Student: What surface does this antibody Fv cover on its target, the viral A-type inclusion protein from Hymenobacteraceae?

Target: MKNPLLPLLSLVLLGAACAPSPEKKVELLQQEVMALHDSAMANMGTLYSNRKQLTYLRDSVQVQDTLARQSLTTGITHLVKADEEMMQWMRAYRAPEGKPAPEALQYLQQEKEKIAQVQESITQSLRAADSLNTLYSNTPK

Starting design: VH: QVQLQESGPGLVKPSQTLSLTCSFSGFSESTDLSGEGWIRQPSGKGLEWLAHIIHDRFKSYNPSLKSRLTISKDTSKNQVSLKITSVTAADTAVYFCAHAEWQHFFFYYWGQGTLVTVSS VL: DIQMTQSTSSLSASVGDRVTITCRASQSIKNVLNWYQQKPGKAVKLLIYYASDLQSGVPSRFSGSGSGTDYTLTISSLQQEDFATYFCQQSYSIPLTFGQGTKLEIK

In silico complex, binder last:
């Protein structure tokens, strides 16, 4: 091995400067989890508002069809479940303080998948509520 | 019933750290999604949200002040604290703590507020 | 940031009047809007949440309405104790922001 240690040493220093530390990876992944949380949280008022509107439509004299009442009840149930799933996730989530980086990363990846599923449940329930509002808000008795 | 009381220094010199404490009673945080926030009001002006903490772990800060703010909660003492570093005269205000219920942070119970003056 | 604008800073009215206070958001906030009452020397009081829901213990003469960017607080028959400053506040996105306030004064 004749060769210059300077190029190898320079490469090692450059490599260390380019890669995020394990602690930085944990920080970034936790920021991603919190961004999903914040996105889901922004929809919670809309869940509540749609639940009120669909309940009004279901109970109004303008909707007497048994199938329509069932569809509206299903939509309300989905909105309630999405809300409950968000609440349950928030109650269970703990920042992985004091955990080794590999363990923290594994936990945060699992929680990211869970909160992403909560967001999908919210999105699907709101999409269904939009369809039901469109269908029944202008229906004559 | 929730009761909140702010405690602060009254007078702080520029460049110092302002430390505020809010003592509250009436709610357990163990399973509830409730939290505490800090709001300030400069004399004759509107309300400015500073930070909040949900339960003891979901912290959010006003981005315009984020580098200067630290919120923390001691659940065993029912206390929430706010620190503001490097204060200036612009930080002179009445500081309120408030209790929020539900995830959308309507501030349900407020303290009476504590005046903090930043003056040389 | 979502700016909340209360275009009227002061409003004069008499006991028994119907009063409407307006609030506009710089973008849609999907009804995630609250109304608060502030009196000198008293704790701030939540009146309305989610644009139209009356907080427990608040008199039924208070009501909220609106959607999208435009919201109103209405007092159907003004009482002596209703003279105060009123703030709207959005909780749709961080930072949470308040309107500048509307002071309701005795005519």
């Amino acid at each position: 091995m004749k060769n210059p240690l300077l190029p190898l040493l320079s490469l090692v220093l450059l490599g260390a400067a380019c890669a995020p530390s394990p602690e930085k990876k944990v920080e970034l992944l936790q920021q991603e989890v919190m961004a999903l949380h914040d996105s889901a949280m922004a929809n919670m008022g809309t869940l509540y508002s749609n639940r009120k509107q669909l309940t009004y439509l279901r109970d109004s004299v303008q909707v007497q069809d048994t199938l329509a009442r069932q569809s509206l009840t299903t939509g309300i149930t989905h909105l309630v479940k999405a809300d409950e799933e968000m609440m349950q996730w928030m109650r269970a989530y703990r920042a992985p303080e004091g955990k080794p980086a590999p363990e923290a990363l594994q936990y945060l990846q699992q929680e990211k998948e869970k909160i992403a599923q909560v967001q999908e449940s919210i999105t699907q329930s709101l999409r269904a509520a939009d369809s039901l509002n469109t269908l029944y808000s202008n229906t004559p008795k | 019933q929730v009761q909140l009381q702010e405690s602060g220094p009254g007078l702080v010199k520029p460049s110092q750290t302002l430390s505020l404490t809010c003592s509250f009673s009436g709610f357990s945080e163990s399973t509830d999604l409730s939290g505490e926030g800090w709001i300030r009001q400069p004399s004759g002006k509107g309300l400015e949200w500073l930070a909040h903490i949900i339960h003891d772990r979901f912290k959010s800060y006003n981005p315009s002040l984020k580098s200067r703010l630290t919120i923390s909660k001691d659940t065993s003492k029912n206390q929430v604290s706010l620190k503001i570093t490097s204060v200036t005269a612009a930080d002179t205000a009445v500081y309120f703590c408030a209790h929020a219920e539900w995830q959308h942070f309507f501030f349900y119970y407020w303290g009476q507020g504590t005046l903090v003056t930043v003056s040389s | 940031d979502i700016q909340m604008t209360q275009s009227t800073s002061s409003l004069s009215a008499s006991v028994g009047d119907r009063v409407t206070i307006t609030c506009r958001a710089s973008q849609s906030i999907k009804n995630v809007l609250n109304w608060y009452q502030q009196k000198p020397g008293k704790a701030v009081k939540l009146l309305i949440y989610y644009a139209s829901d009356l907080q427990s213990g608040v008199p039924s003469r208070f009501s909220g309405s609106g959607s999208g960017t435009d919201y109103t607080l209405t007092i159907s028959s003004l009482q002596q104790e209703d003279f105060a400053t009123y703030f709207c506040q959005q909780s749709y996105s961080i930072p949470l922001t308040f309107g500048q306030g509307t002071k309701l004064e005795i005519k």

Tutor: A mostly helical patch, rich in methionine and flanked by polar and charged groups. All structures and binding changes here come from computational prediction rather than laboratory measurement. Numbering runs sequentially along each chain; binder residues are marked heavy or light, and unmarked ones are the target's.

Student: If heavy F58L were made, would binding suffer?

Tutor: No, it is predicted to hold steady. In CDR-H2, leucine keeps phenylalanine's contacts with M34, H37, M90 and Y93, apparently enough despite losing W89. The starting design remains the parent, our best so far.

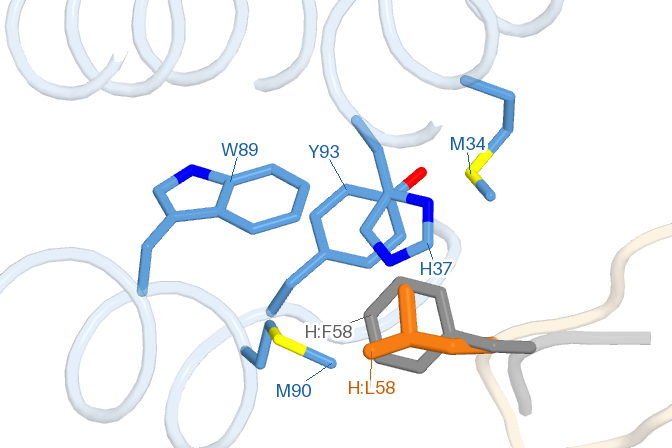
Heavy F58L beside M34, H37, W89, M90 and Y93, with the old side chain gray, the new orange and target residues blue. Each close-up shows one of several predicted models, with close polar atoms joined by dashes; only those that persist from model to model count as bonds in the text.

Student: If we introduce heavy L33Q, should we expect improvement?

Tutor: No, expect a decline. This CDR-H1 leucine rests against M87, M90 and R91, whereas the mutant cannot be placed reliably. A polar amide probably suits those methionines poorly.

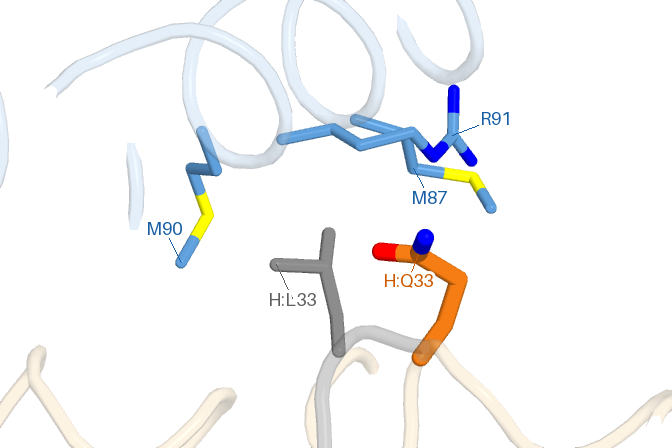
Heavy L33Q with target M87, M90 and R91.

Student: Is heavy Q103N predicted to improve on the parent?

Tutor: Yes, and it becomes the new parent. In CDR-H3, glutamine lies against M87; asparagine instead meets M44 and hydrogen-bonds to D83. The shorter side chain seems to position its amide better.

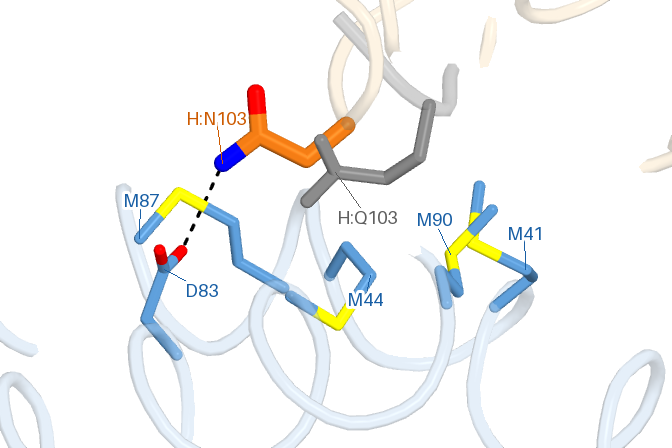
Heavy Q103N with target M44, D83 and M87.

Student: I'm thinking about light S52D. Worth it?

Tutor: Not for binding; no change is expected. The CDR-L2 serine grazes K52, and aspartate forms a salt bridge with it. However, light D53 loses its packing against that lysine, perhaps cancelling the benefit.

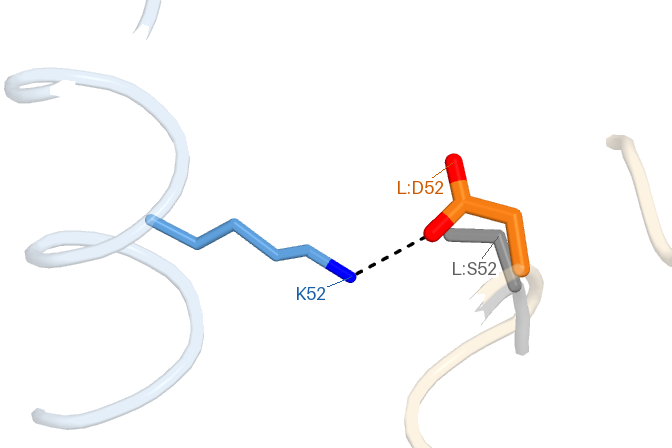
Light S52D with target K52.

Student: Would binding suffer with heavy T31D?

Tutor: No, predicted binding stays level. The CDR-H1 threonine only brushes R91, and aspartate finds no lasting partner despite its complementary charge.

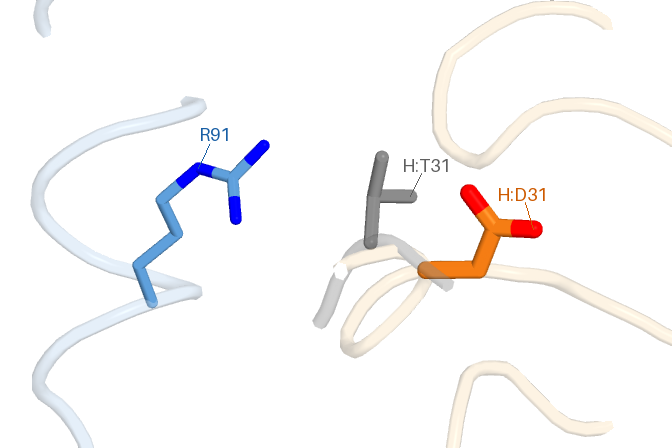
Heavy T31D with target R91.

Student: Should we expect a gain from light Y49F?

Tutor: No, expect no meaningful change. Either ring at this framework position just skims Y48, so the hydroxyl appears dispensable. The parent still carries only heavy Q103N.

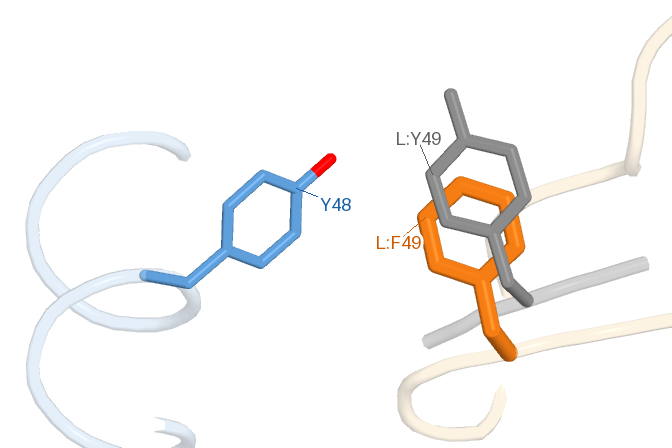
Light Y49F with target Y48.

Student: Does a mutant combining heavy D32Y, heavy W102H, light K30L and light Y92Q beat the parent?

Tutor: No, it is predicted to be a large step backward. Heavy W102 in CDR-H3 spreads across M44, D83, M86, M87 and M90, while the smaller histidine retains only M87. Heavy position 32 and light position 30 remain marginal contacts, and light Q92 gains a hydrogen bond to T46. Losing tryptophan's broad face is a plausible cause, though no substitution is isolated.

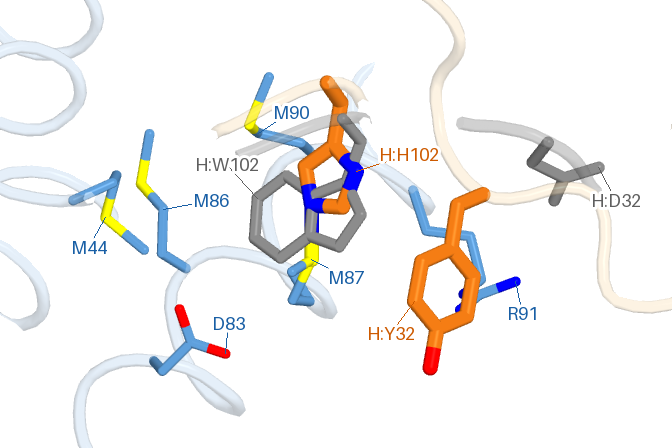
Heavy W102H and heavy D32Y with target M44, D83, M86, M87, M90 and R91.

Student: What about heavy F58S, heavy N103P, light Y50W and light S52D together? Worth it?

Tutor: Probably not; binding is predicted to fall sharply, and no dependable bound arrangement emerges. Serine lacks heavy F58's ring, proline lacks the amide that bonds to D83, and tryptophan adds bulk where light Y50 meets G45 and Y48. Any of these could contribute.

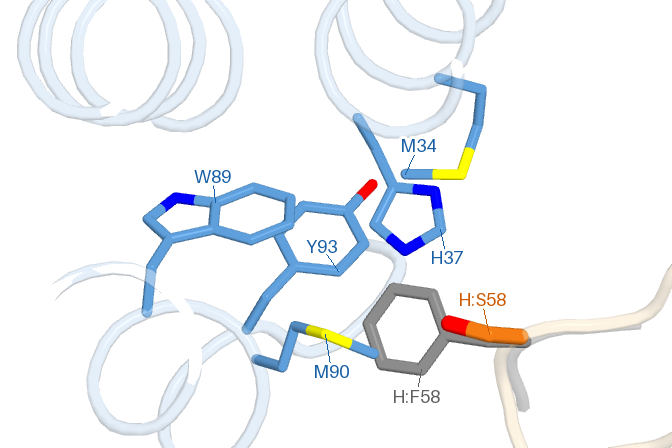
Heavy F58S, overlaid on the parent's pose, with target M34, H37, W89, M90 and Y93.

Student: If heavy E101K, light K30N, light Y50M and light S52D were made, would binding suffer?

Tutor: No, modelled binding actually improves, and all four carry forward. In CDR-L1, light N30 replaces a glancing touch on S49 with a hydrogen bond to T46 and a backbone hydrogen bond with S49. Light M50 keeps tyrosine's contacts with G45 and Y48, light D52 pairs with K52, and heavy position 101 has no steady partner either way. The added polar bonds may help, but the credit belongs to the group.

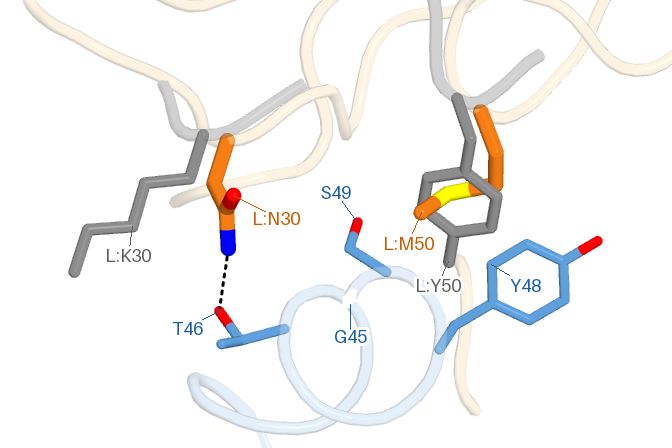
Light Y50M and light K30N with target G45, T46, Y48 and S49.

Student: If we introduce heavy H104L, should the binder improve?

Tutor: Yes, improvement is expected, making this the parent. Both CDR-H3 side chains lean on Y48, but nonpolar leucine may fit the ring better. Heavy H55 also gains packing against R91 and a hydrogen bond to its backbone, so the benefit could be partly indirect.

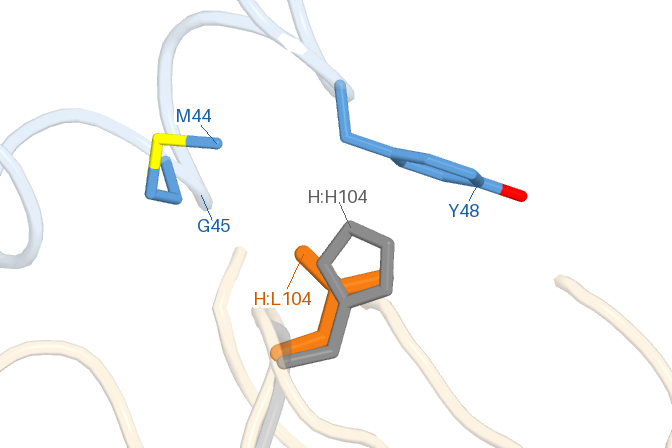
Heavy H104L with target M44, G45 and Y48.

Student: Is heavy L33R predicted to surpass this parent?

Tutor: No, it is a step backward. Arginine keeps M87 and forms a salt bridge with D83, but gives up leucine's contacts with M90 and R91. Heavy H55 also loses R91, and heavy W102 loses D83. Charge pairing apparently cannot repay the disrupted packing.

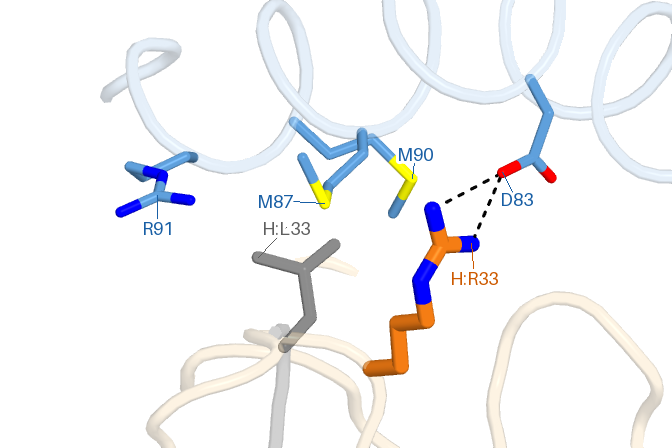
Heavy L33R with target D83, M87, M90 and R91.

Student: Is heavy N103G worth making?

Tutor: Probably not; a large drop in binding is predicted. Without a side chain, the M44 contact and D83 hydrogen bond vanish, and heavy H55 lets go of R91. Glycine may also loosen the loop.

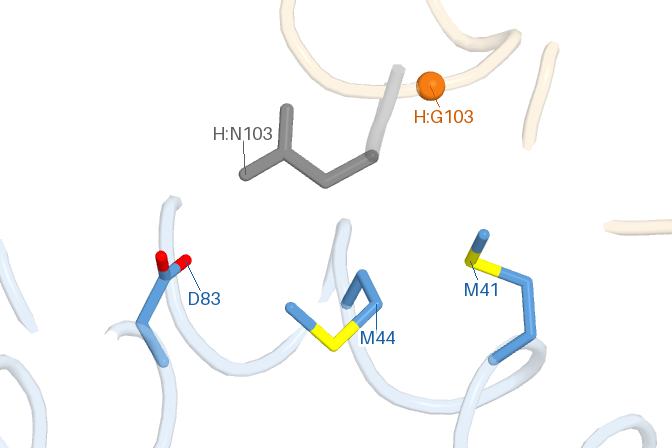
Heavy N103G with target M41, M44 and D83.

Student: Would heavy F58N hurt binding?

Tutor: Yes, badly, according to the prediction. Asparagine hydrogen-bonds to the M90 backbone but abandons the ring's packing against M34, H37, W89, M90 and Y93. Since leucine is tolerated in the starting design, hydrophobic bulk seems more important than aromaticity.

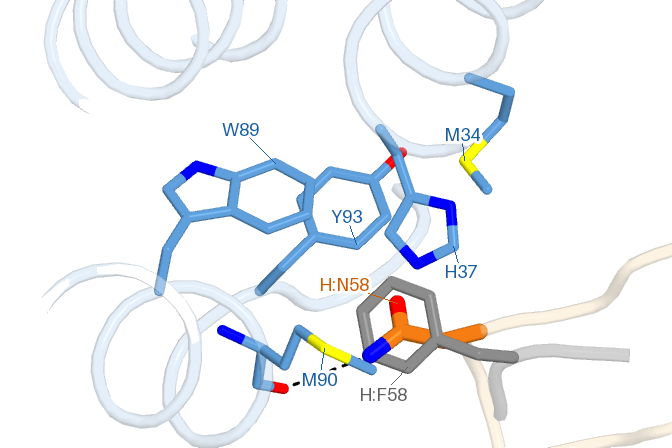
Heavy F58N with target M34, H37, W89, M90 and Y93.

Student: Should we expect improvement from heavy L33W, heavy L104G, light N30Y and light D53Y together?

Tutor: No, expect a steep decline, with no trustworthy placement on the target. Tryptophan may crowd M87 and M90, and glycine removes the side chain resting on Y48. The tyrosines replace a hydrogen-bonding partner of T46 and a salt-bridge partner of K52. Their separate effects remain unknown.

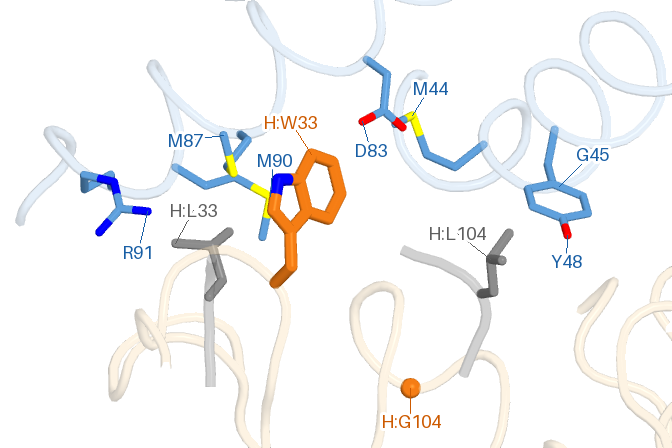
Heavy L33W and heavy L104G, overlaid on the parent's pose, with target residues including Y48, M87, M90 and R91.

Student: Which design comes out best?

Tutor: The one carrying heavy E101K, Q103N and H104L with light K30N, Y50M and S52D. It is predicted to bind far better than the start, with a confidently modelled interface.

Its sequence: VH: QVQLQESGPGLVKPSQTLSLTCSFSGFSESTDLSGEGWIRQPSGKGLEWLAHIIHDRFKSYNPSLKSRLTISKDTSKNQVSLKITSVTAADTAVYFCAHAKWNLFFFYYWGQGTLVTVSS VL: DIQMTQSTSSLSASVGDRVTITCRASQSINNVLNWYQQKPGKAVKLLIYMADDLQSGVPSRFSGSGSGTDYTLTISSLQQEDFATYFCQQSYSIPLTFGQGTKLEIK

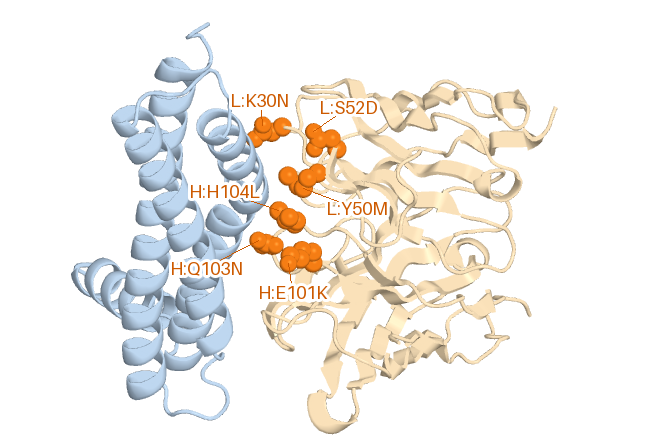
The final complex, with the target pale blue, the binder pale orange and side chains differing from the start as orange spheres.

Student: So what does this target want from a binder?

Tutor: The predictions favor hydrophobic cover for its methionines: leucine at heavy 33, phenylalanine or leucine at heavy 58, and probably tryptophan at heavy 102. They also favor a short amide at heavy 103 for D83 and leucine at heavy 104 for Y48. Light N30 bonds with T46 and S49, while light D52 and D53 pair with K52, though their individual value is less certain. Avoid polar replacements at heavy 33 and 58, glycine at heavy 103, and trading broad packing for a salt bridge or hydrogen bond.